Target, a bacterial copper ion binding protein: MTTTVIRIDGMSCGHCVNWIEQALRRIEGISEAMVDMERQQAKVSFDETTVTNDMMAEAIEKAGYKVAEFIDAG

Starting binder, a nanobody (VHH): QVQLVETGGGLVQAGGSLRLSCAASGNISSIDAIGWFRQAPGKQRELVAAIYRNGGIDYADSVKGRFTISRDNTKGSVYLQMNSLKPEDTAVYYCAAQVDTPRRYLDVYWGRGTQVTVSS

Structure prediction before any mutation:
């Protein structure tokens, strides 16, 4: 299990939290997706052997948002 | 597969009302959520309202109290009733569906959009 933080452009308020979290949770291998509206970020825990950053970015962009960057916790 | 078609857009004066419809076809039983987004010229696309399989509903603060999202459980259609329209509501409105399928990563489907123009 690995955790990453994703900065997402286009989150205008807290109402998009559920929409984005559900899009991420559809990816097999994601165990947790938590959107922080104040930071404009998603914190995602995933199986790094099956889930890639590109897969997470594509899900967010298909859901109508733009990935600005991936932020490692270290 | 899911196909979405928006209807109900048009030109309306400020203070007026419009009702947008999102007609879904294909594997509609797998739809987990439907949302209405809008994009005005030069602005980022924003979620306006969403309705979820469990009955949960979200609204953007800018439309709360004026817009109502609803679902026809017999047809799989989703509606956005827009009252007290303002010029800042002018945008192309899109419906989008998140599809709940096993082991699918990227099952979000989008309609083509419908123009809403609110004149002052």
């Amino acid at each position: 299990m690995t955790t990453t933080v994703i900065r997402i452009d286009g989150m205008s308020c807290g109402h998009c939290v559920n929409w984005i979290e559900q899009a991420l949770r559809r990816i097999e291998g994601i165990s947790e997706a938590m959107v922080d509206m104040e930071r404009q970020q998603a914190k995602v825990s995933f199986d790094e052997t099956t889930v890639t950053n590109d897969m997470m970015a594509e899900a967010i962009e298909k859901a109508g948002y733009k990935v600005a960057e991936f932020i490692d916790a270290g | 597969q899911v196909q979405l078609v928006e209807t109900g857009g048009g030109l309306v004066q400020a203070g007026g009302s419009l009702r947008l419809s999102c007609a879904a076809s294909g594997n509609i039983s797998s739809i987990d959520a439907i949302g209405w987004f809008r994009q005005a010229p030069g602005k980022q696309r924003e979620l306006v309202a969403a309705i979820y399989r469990n009955g949960g509903i979200d609204y953007a603060d800018s439309v709360k109290g004026r817009f109502t999202i609803s679902r026809d459980n017999t047809k799989g259609s989703v509606y956005l009733q827009m009252n007290s329209l303002k010029p800042e509501d002018t945008a192309v409105y899109y419906c989008a569906a998140q599809v709940d399928t096993p082991r699918r990563y990227l099952d979000v489907y989008w309609g083509r959009g419908t123009q809403v123009t609110v004149s002052s």

The site was largely helical and centred on the target's Trp19, against which the binder's Ala33, Phe37, Leu47, Ala50, Tyr52, Ala96 and Gln98 packed. Binder Asp32 formed a salt bridge with target Arg26, and the end of CDR3 lay against target Lys62 and Ala63. Residues are numbered sequentially along each chain, not by an antibody scheme. All structures and binding effects described here were computed, not measured. Each variant mutated the template, the best binder so far, and was compared with it.

The variant D32T, L106M, D107E was predicted to bind far more weakly. Binder Asp32 had paired with target Arg26, Leu106 had touched target Ala59, and Asp107 had no steady contact. The variant could not be placed reliably, but losing the charge opposite Arg26 was a plausible cost.

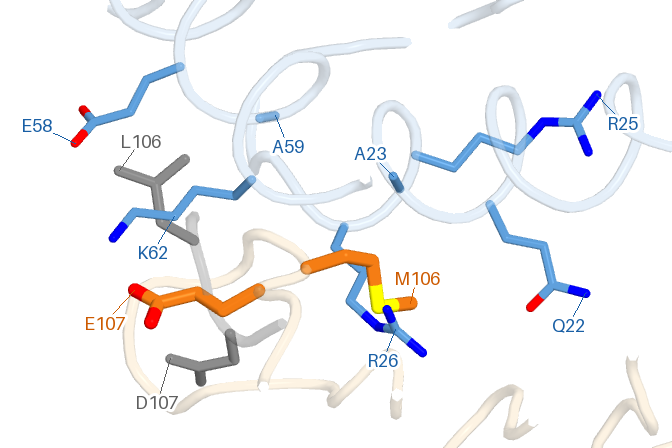
L106M and D107E laid onto the template's pose near target Arg26, Ala59 and Lys62, with old side chains gray, new ones orange and target residues blue. Throughout, dashed lines are the polar contacts of just the one model drawn; the description keeps to bonds found in a majority of the models.

D32E, Y52F and Q98A together came out far behind in the prediction, also without a dependable pose. They lengthened the acid facing target Arg26 and removed the groups with which binder Tyr52 and Gln98 could hydrogen-bond to the backbone of target Trp19. Alanine also offered less packing surface, though no single cause could be isolated.

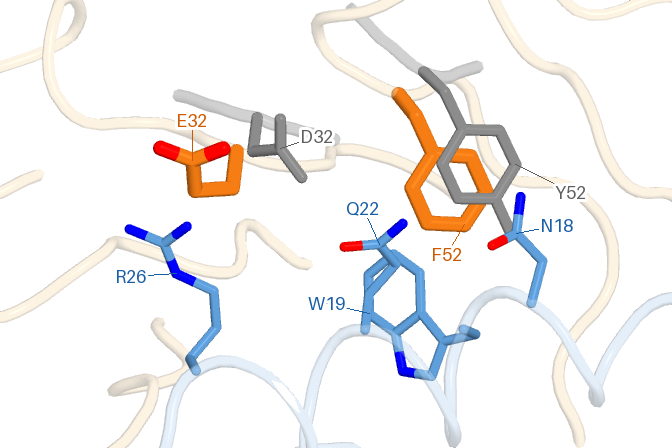
Y52F and D32E with target Asn18, Trp19, Gln22 and Arg26.

With I34T and Q98M, the binder was predicted to bind more tightly, and this variant became the template. Position 34 in CDR1 only grazed target Trp19 before and after. Met98 in CDR3 gave up glutamine's hydrogen bond but kept the packing on target Trp19 and Ala23 and reached Gln22, while binder Asp32 gained packing on target Arg26. A flexible, nonpolar side chain may have suited this helix face, although the two mutations were not separated.

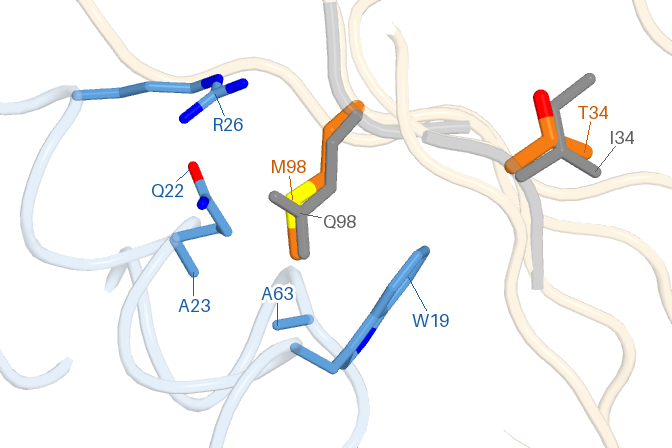
Q98M and I34T with target Trp19, Gln22, Ala23 and Arg26.

S30G with Y52F left predicted binding about unchanged. Binder position 30 made no lasting contact either way. Phe52 in CDR2 lost the hydrogen bond to the backbone of target Trp19 but still packed on Asn18, Trp19 and Gln22, suggesting that the ring mattered more than the hydroxyl. Binder Asp32 lost its added packing.

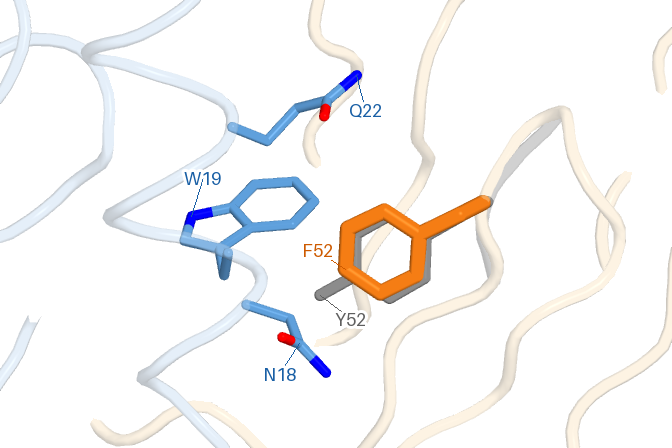
Y52F with target Asn18, Trp19 and Gln22.

The pair Y52R and D58S came out far behind in the prediction. Binder Arg52 only brushed target Gln22, where tyrosine had covered Asn18, Trp19 and Gln22. Ser58 replaced a marginal contact with packing and a hydrogen bond to target His15, and binder Ala60 gained a backbone hydrogen bond there too. These gains apparently could not make up for the lost aromatic packing.

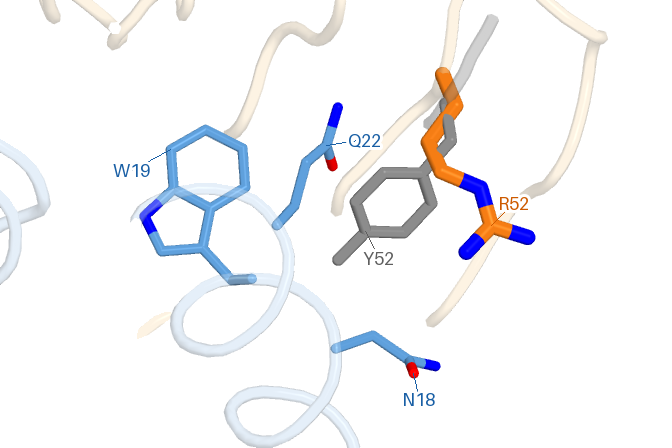
Y52R with target Asn18, Trp19 and Gln22.

G35A, L106I and D107E came out level with the template in the prediction. Binder Ile106 kept leucine's packing on target Ala23, Arg26 and Ala59 and its backbone hydrogen bond to Lys62. Glu107 preserved the salt bridge that Asp107 made with target Lys62 in this template. Ala35 packed on target Trp19, which glycine had hardly reached, but binder Ala50 lost that contact, so one small contact seemed to replace another.

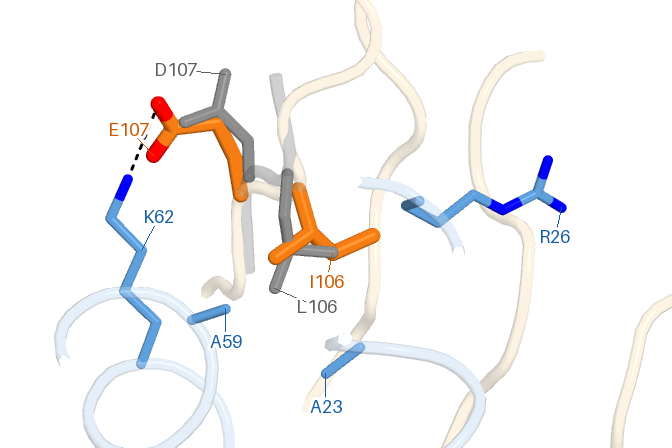
L106I and D107E with target Ala23, Arg26, Ala59 and Lys62.

A variant carrying L106R and V108L was predicted to bind far more weakly, and its pose was uncertain. Binder Leu106 had lain by target Arg26 and Lys62, where another positive charge could be repelled. Leucine at 108 may also have crowded the spot that valine filled against target Lys62 and Ala63.

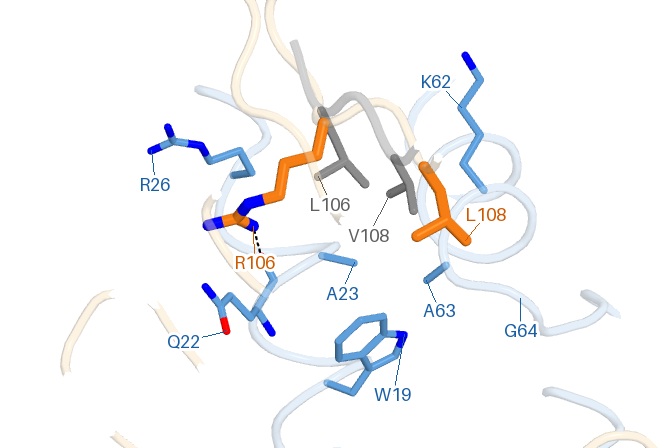
L106R and V108L with target residues including Arg26, Lys62 and Ala63.

Combining I28T with Y52F made no clear difference to predicted binding. Binder position 28 had no persistent contact as either residue. Phe52 again kept the packing on target Asn18, Trp19 and Gln22 without the hydrogen bond, consistent with a dispensable hydroxyl.

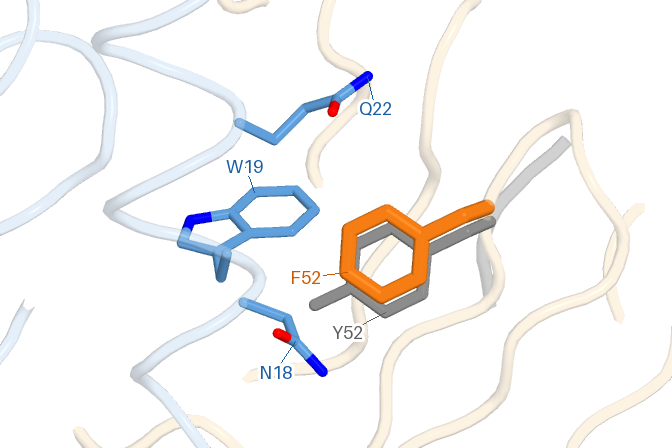
Y52F beside target Asn18, Trp19 and Gln22.

The variant Y52F, P102G, R104P was predicted to bind far more tightly and became the template. Phe52 packed as before, and position 102 made no steady contact. Binder Arg104 had packed on target Glu28; Pro104 kept this and added a hydrogen bond between the two backbones, while binder Tyr105 gained target Ile27. Binder Leu106 lost target Ala23 and Ala59, and Asp32 lost its extra packing on Arg26. Since both earlier variants pairing Y52F with a peripheral mutation were neutral, the gain probably arose in CDR3. Flexible glycine and rigid proline may together have reshaped that loop to fit the target's loop.

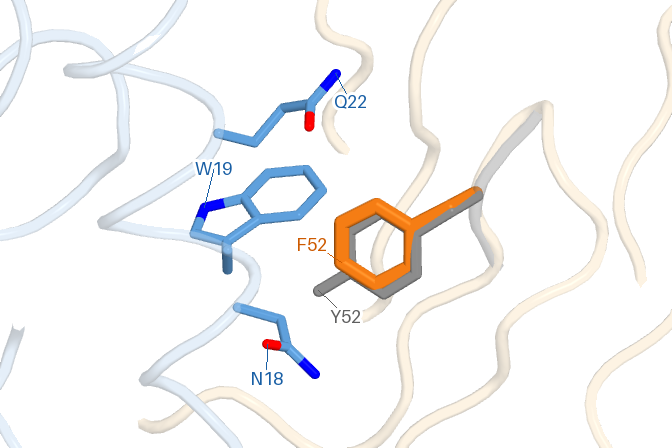
Y52F against target Asn18, Trp19 and Gln22.

D32E, A33V and F52L put the binder far behind in the prediction, with no reliable placement. Binder Asp32 had paired with target Arg26, and Ala33 and Phe52 had both touched target Trp19. A longer acid, a branched residue beside the tryptophan or the loss of the flat ring could each have disturbed the fit.

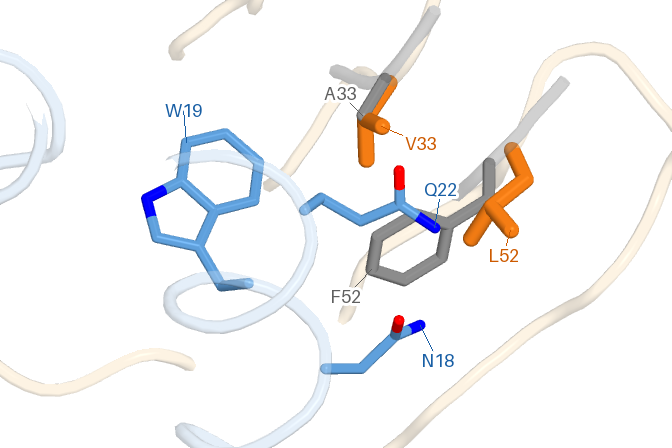
F52L and A33V with target Asn18, Trp19 and Gln22.

Far weaker binding was predicted for T34Y, A50V and F52Y. Binder position 34 stayed at the fringe of target Trp19, and Val50 touched Trp19 as alanine had. Tyr52, however, left Trp19, retained Gln22 and hydrogen-bonded to target Asn18, which binder Asp58 no longer did. Binder Leu106 regained target Ala23. Tyrosine had packed on Trp19 in earlier templates, so the added bulk at 50 or 34 may have displaced it.

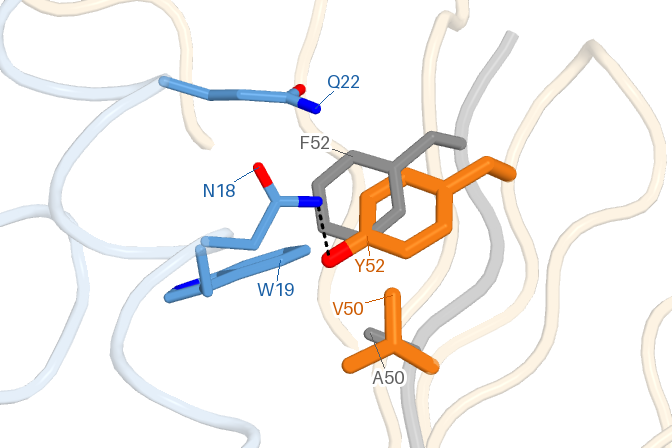
F52Y and A50V with target Asn18, Trp19 and Gln22.

A50V with D100H came out far behind in the prediction. Binder Asp100 had formed a salt bridge with target Arg26, against which histidine merely packed. Val50 still touched target Trp19 and binder Leu106 regained target Ala23, but Phe52 lost Trp19. Both variants with Val50 thus drew residue 52 off the tryptophan, pointing to crowding, although the lost salt bridge could also have contributed.

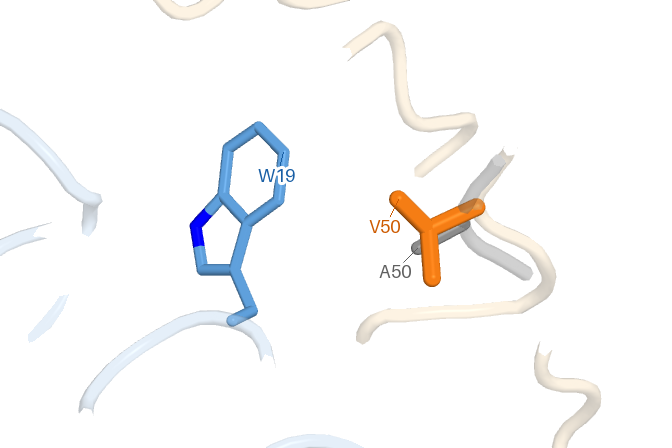
A50V with target Trp19.

The combination Y59S and A96H was predicted to bind far more weakly and yielded no trustworthy pose. Binder Tyr59 had only skimmed target His15, whereas Ala96 packed directly on target Trp19. A histidine ring probably needed more room than that position offered.

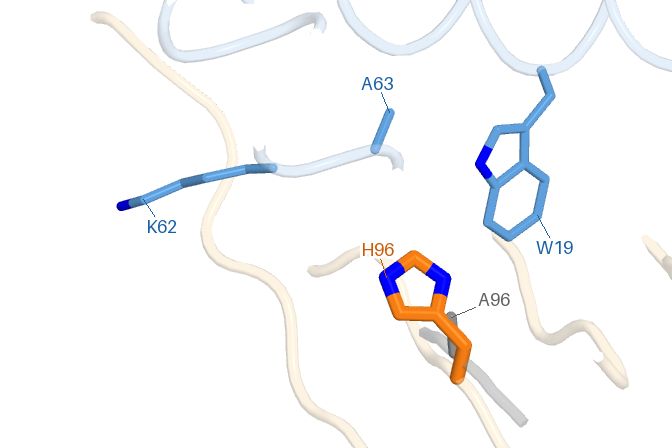
A96H with target Trp19, Lys62 and Ala63.

S30G, I57T and P104R came out behind in the prediction. Binder positions 30 and 57 had no steady contacts before or after. Arg104 kept the packing and backbone hydrogen bond with target Glu28, and added a salt bridge to it and hydrogen bonds to the backbones of target Glu28 and Thr50. The contacts therefore did not explain the decline. Proline may have helped by stiffening the loop, but the other mutations could not be excluded.

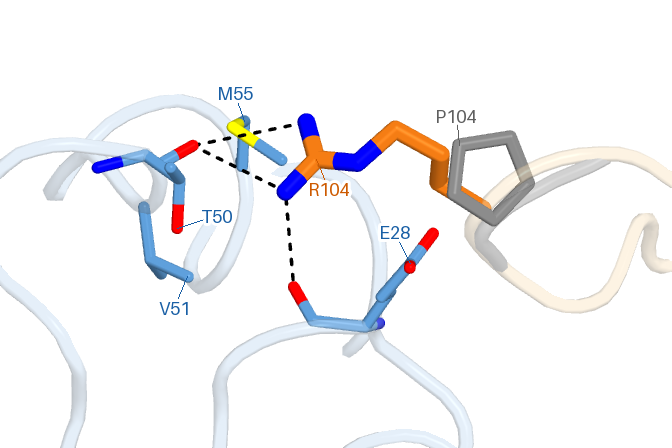
P104R with target Glu28, Thr50, Val51 and Met55.

With D32W, P104M and V108D, the binder was predicted to bind far more weakly, and its position was unresolved. The mutations removed an acid paired with target Arg26, replaced the proline at target Glu28, and put a charge where valine had packed on target Lys62 and Ala63. Any of these could have been costly.

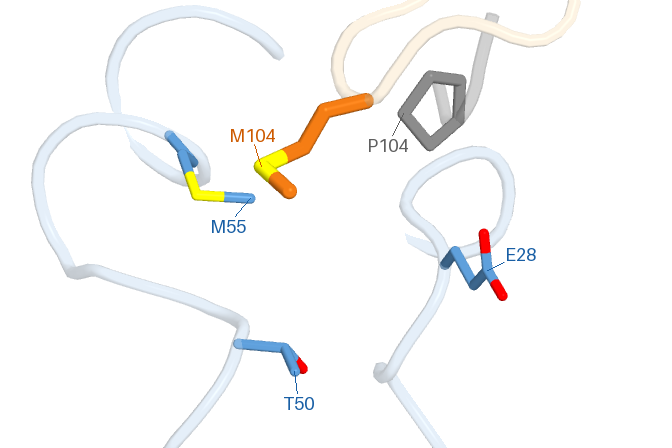
P104M with target Glu28, Thr50 and Met55.

G35D, Y59T and P104K came out far behind in the prediction, again lacking a reliable pose. Binder Gly35 and Tyr59 had made only glancing contact with target Trp19 and His15, respectively. Aspartate at 35 may have forced a charge against the tryptophan, while lysine removed proline's restraint on the loop facing target Glu28.

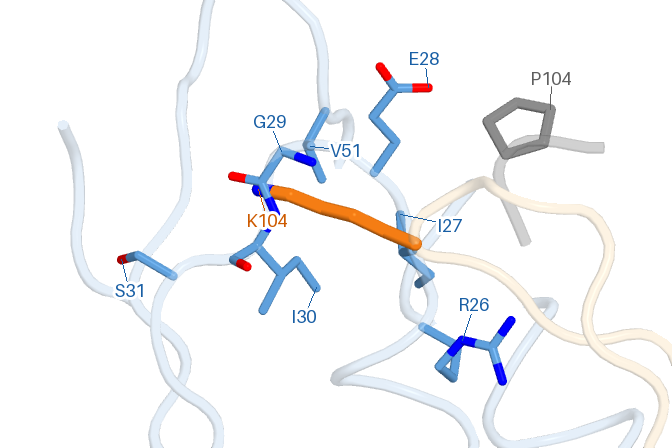
P104K laid onto the template's pose near target Arg26, Ile27 and Glu28.

The best design overall carried I34T, Y52F, Q98M, P102G and R104P. It was predicted to bind far more tightly than the starting nanobody, with a confidently modelled interface.

Final design: QVQLVETGGGLVQAGGSLRLSCAASGNISSIDATGWFRQAPGKQRELVAAIFRNGGIDYADSVKGRFTISRDNTKGSVYLQMNSLKPEDTAVYYCAAMVDTGRPYLDVYWGRGTQVTVSS

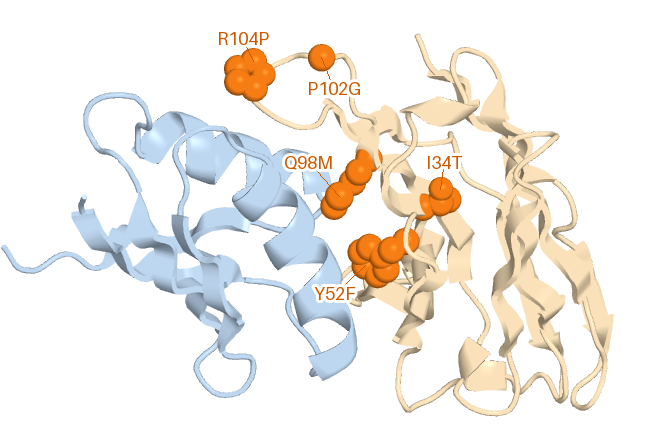
The whole final complex, with the target pale blue, the binder pale orange and side chains that differ from the start as orange spheres.

The predictions favored a close, mostly nonpolar enclosure of target Trp19: small residues at binder positions 33, 35, 50 and 96, an aromatic ring at 52 and methionine at 98, alongside framework Phe37 and Leu47. Around it, they favored aspartates at 32 and 100 facing target Arg26, leucine or isoleucine at 106, valine at 108 against target Lys62 and Ala63, and Gly102 with Pro104 in the loop meeting target Ile27 and Glu28. Because mutations always came in groups, these preferences remained inferences. The changes to avoid, on this evidence, were added bulk or charge in the small positions beside Trp19, loss of the ring at 52 or of the acids facing Arg26, and charged residues at 106 or 108.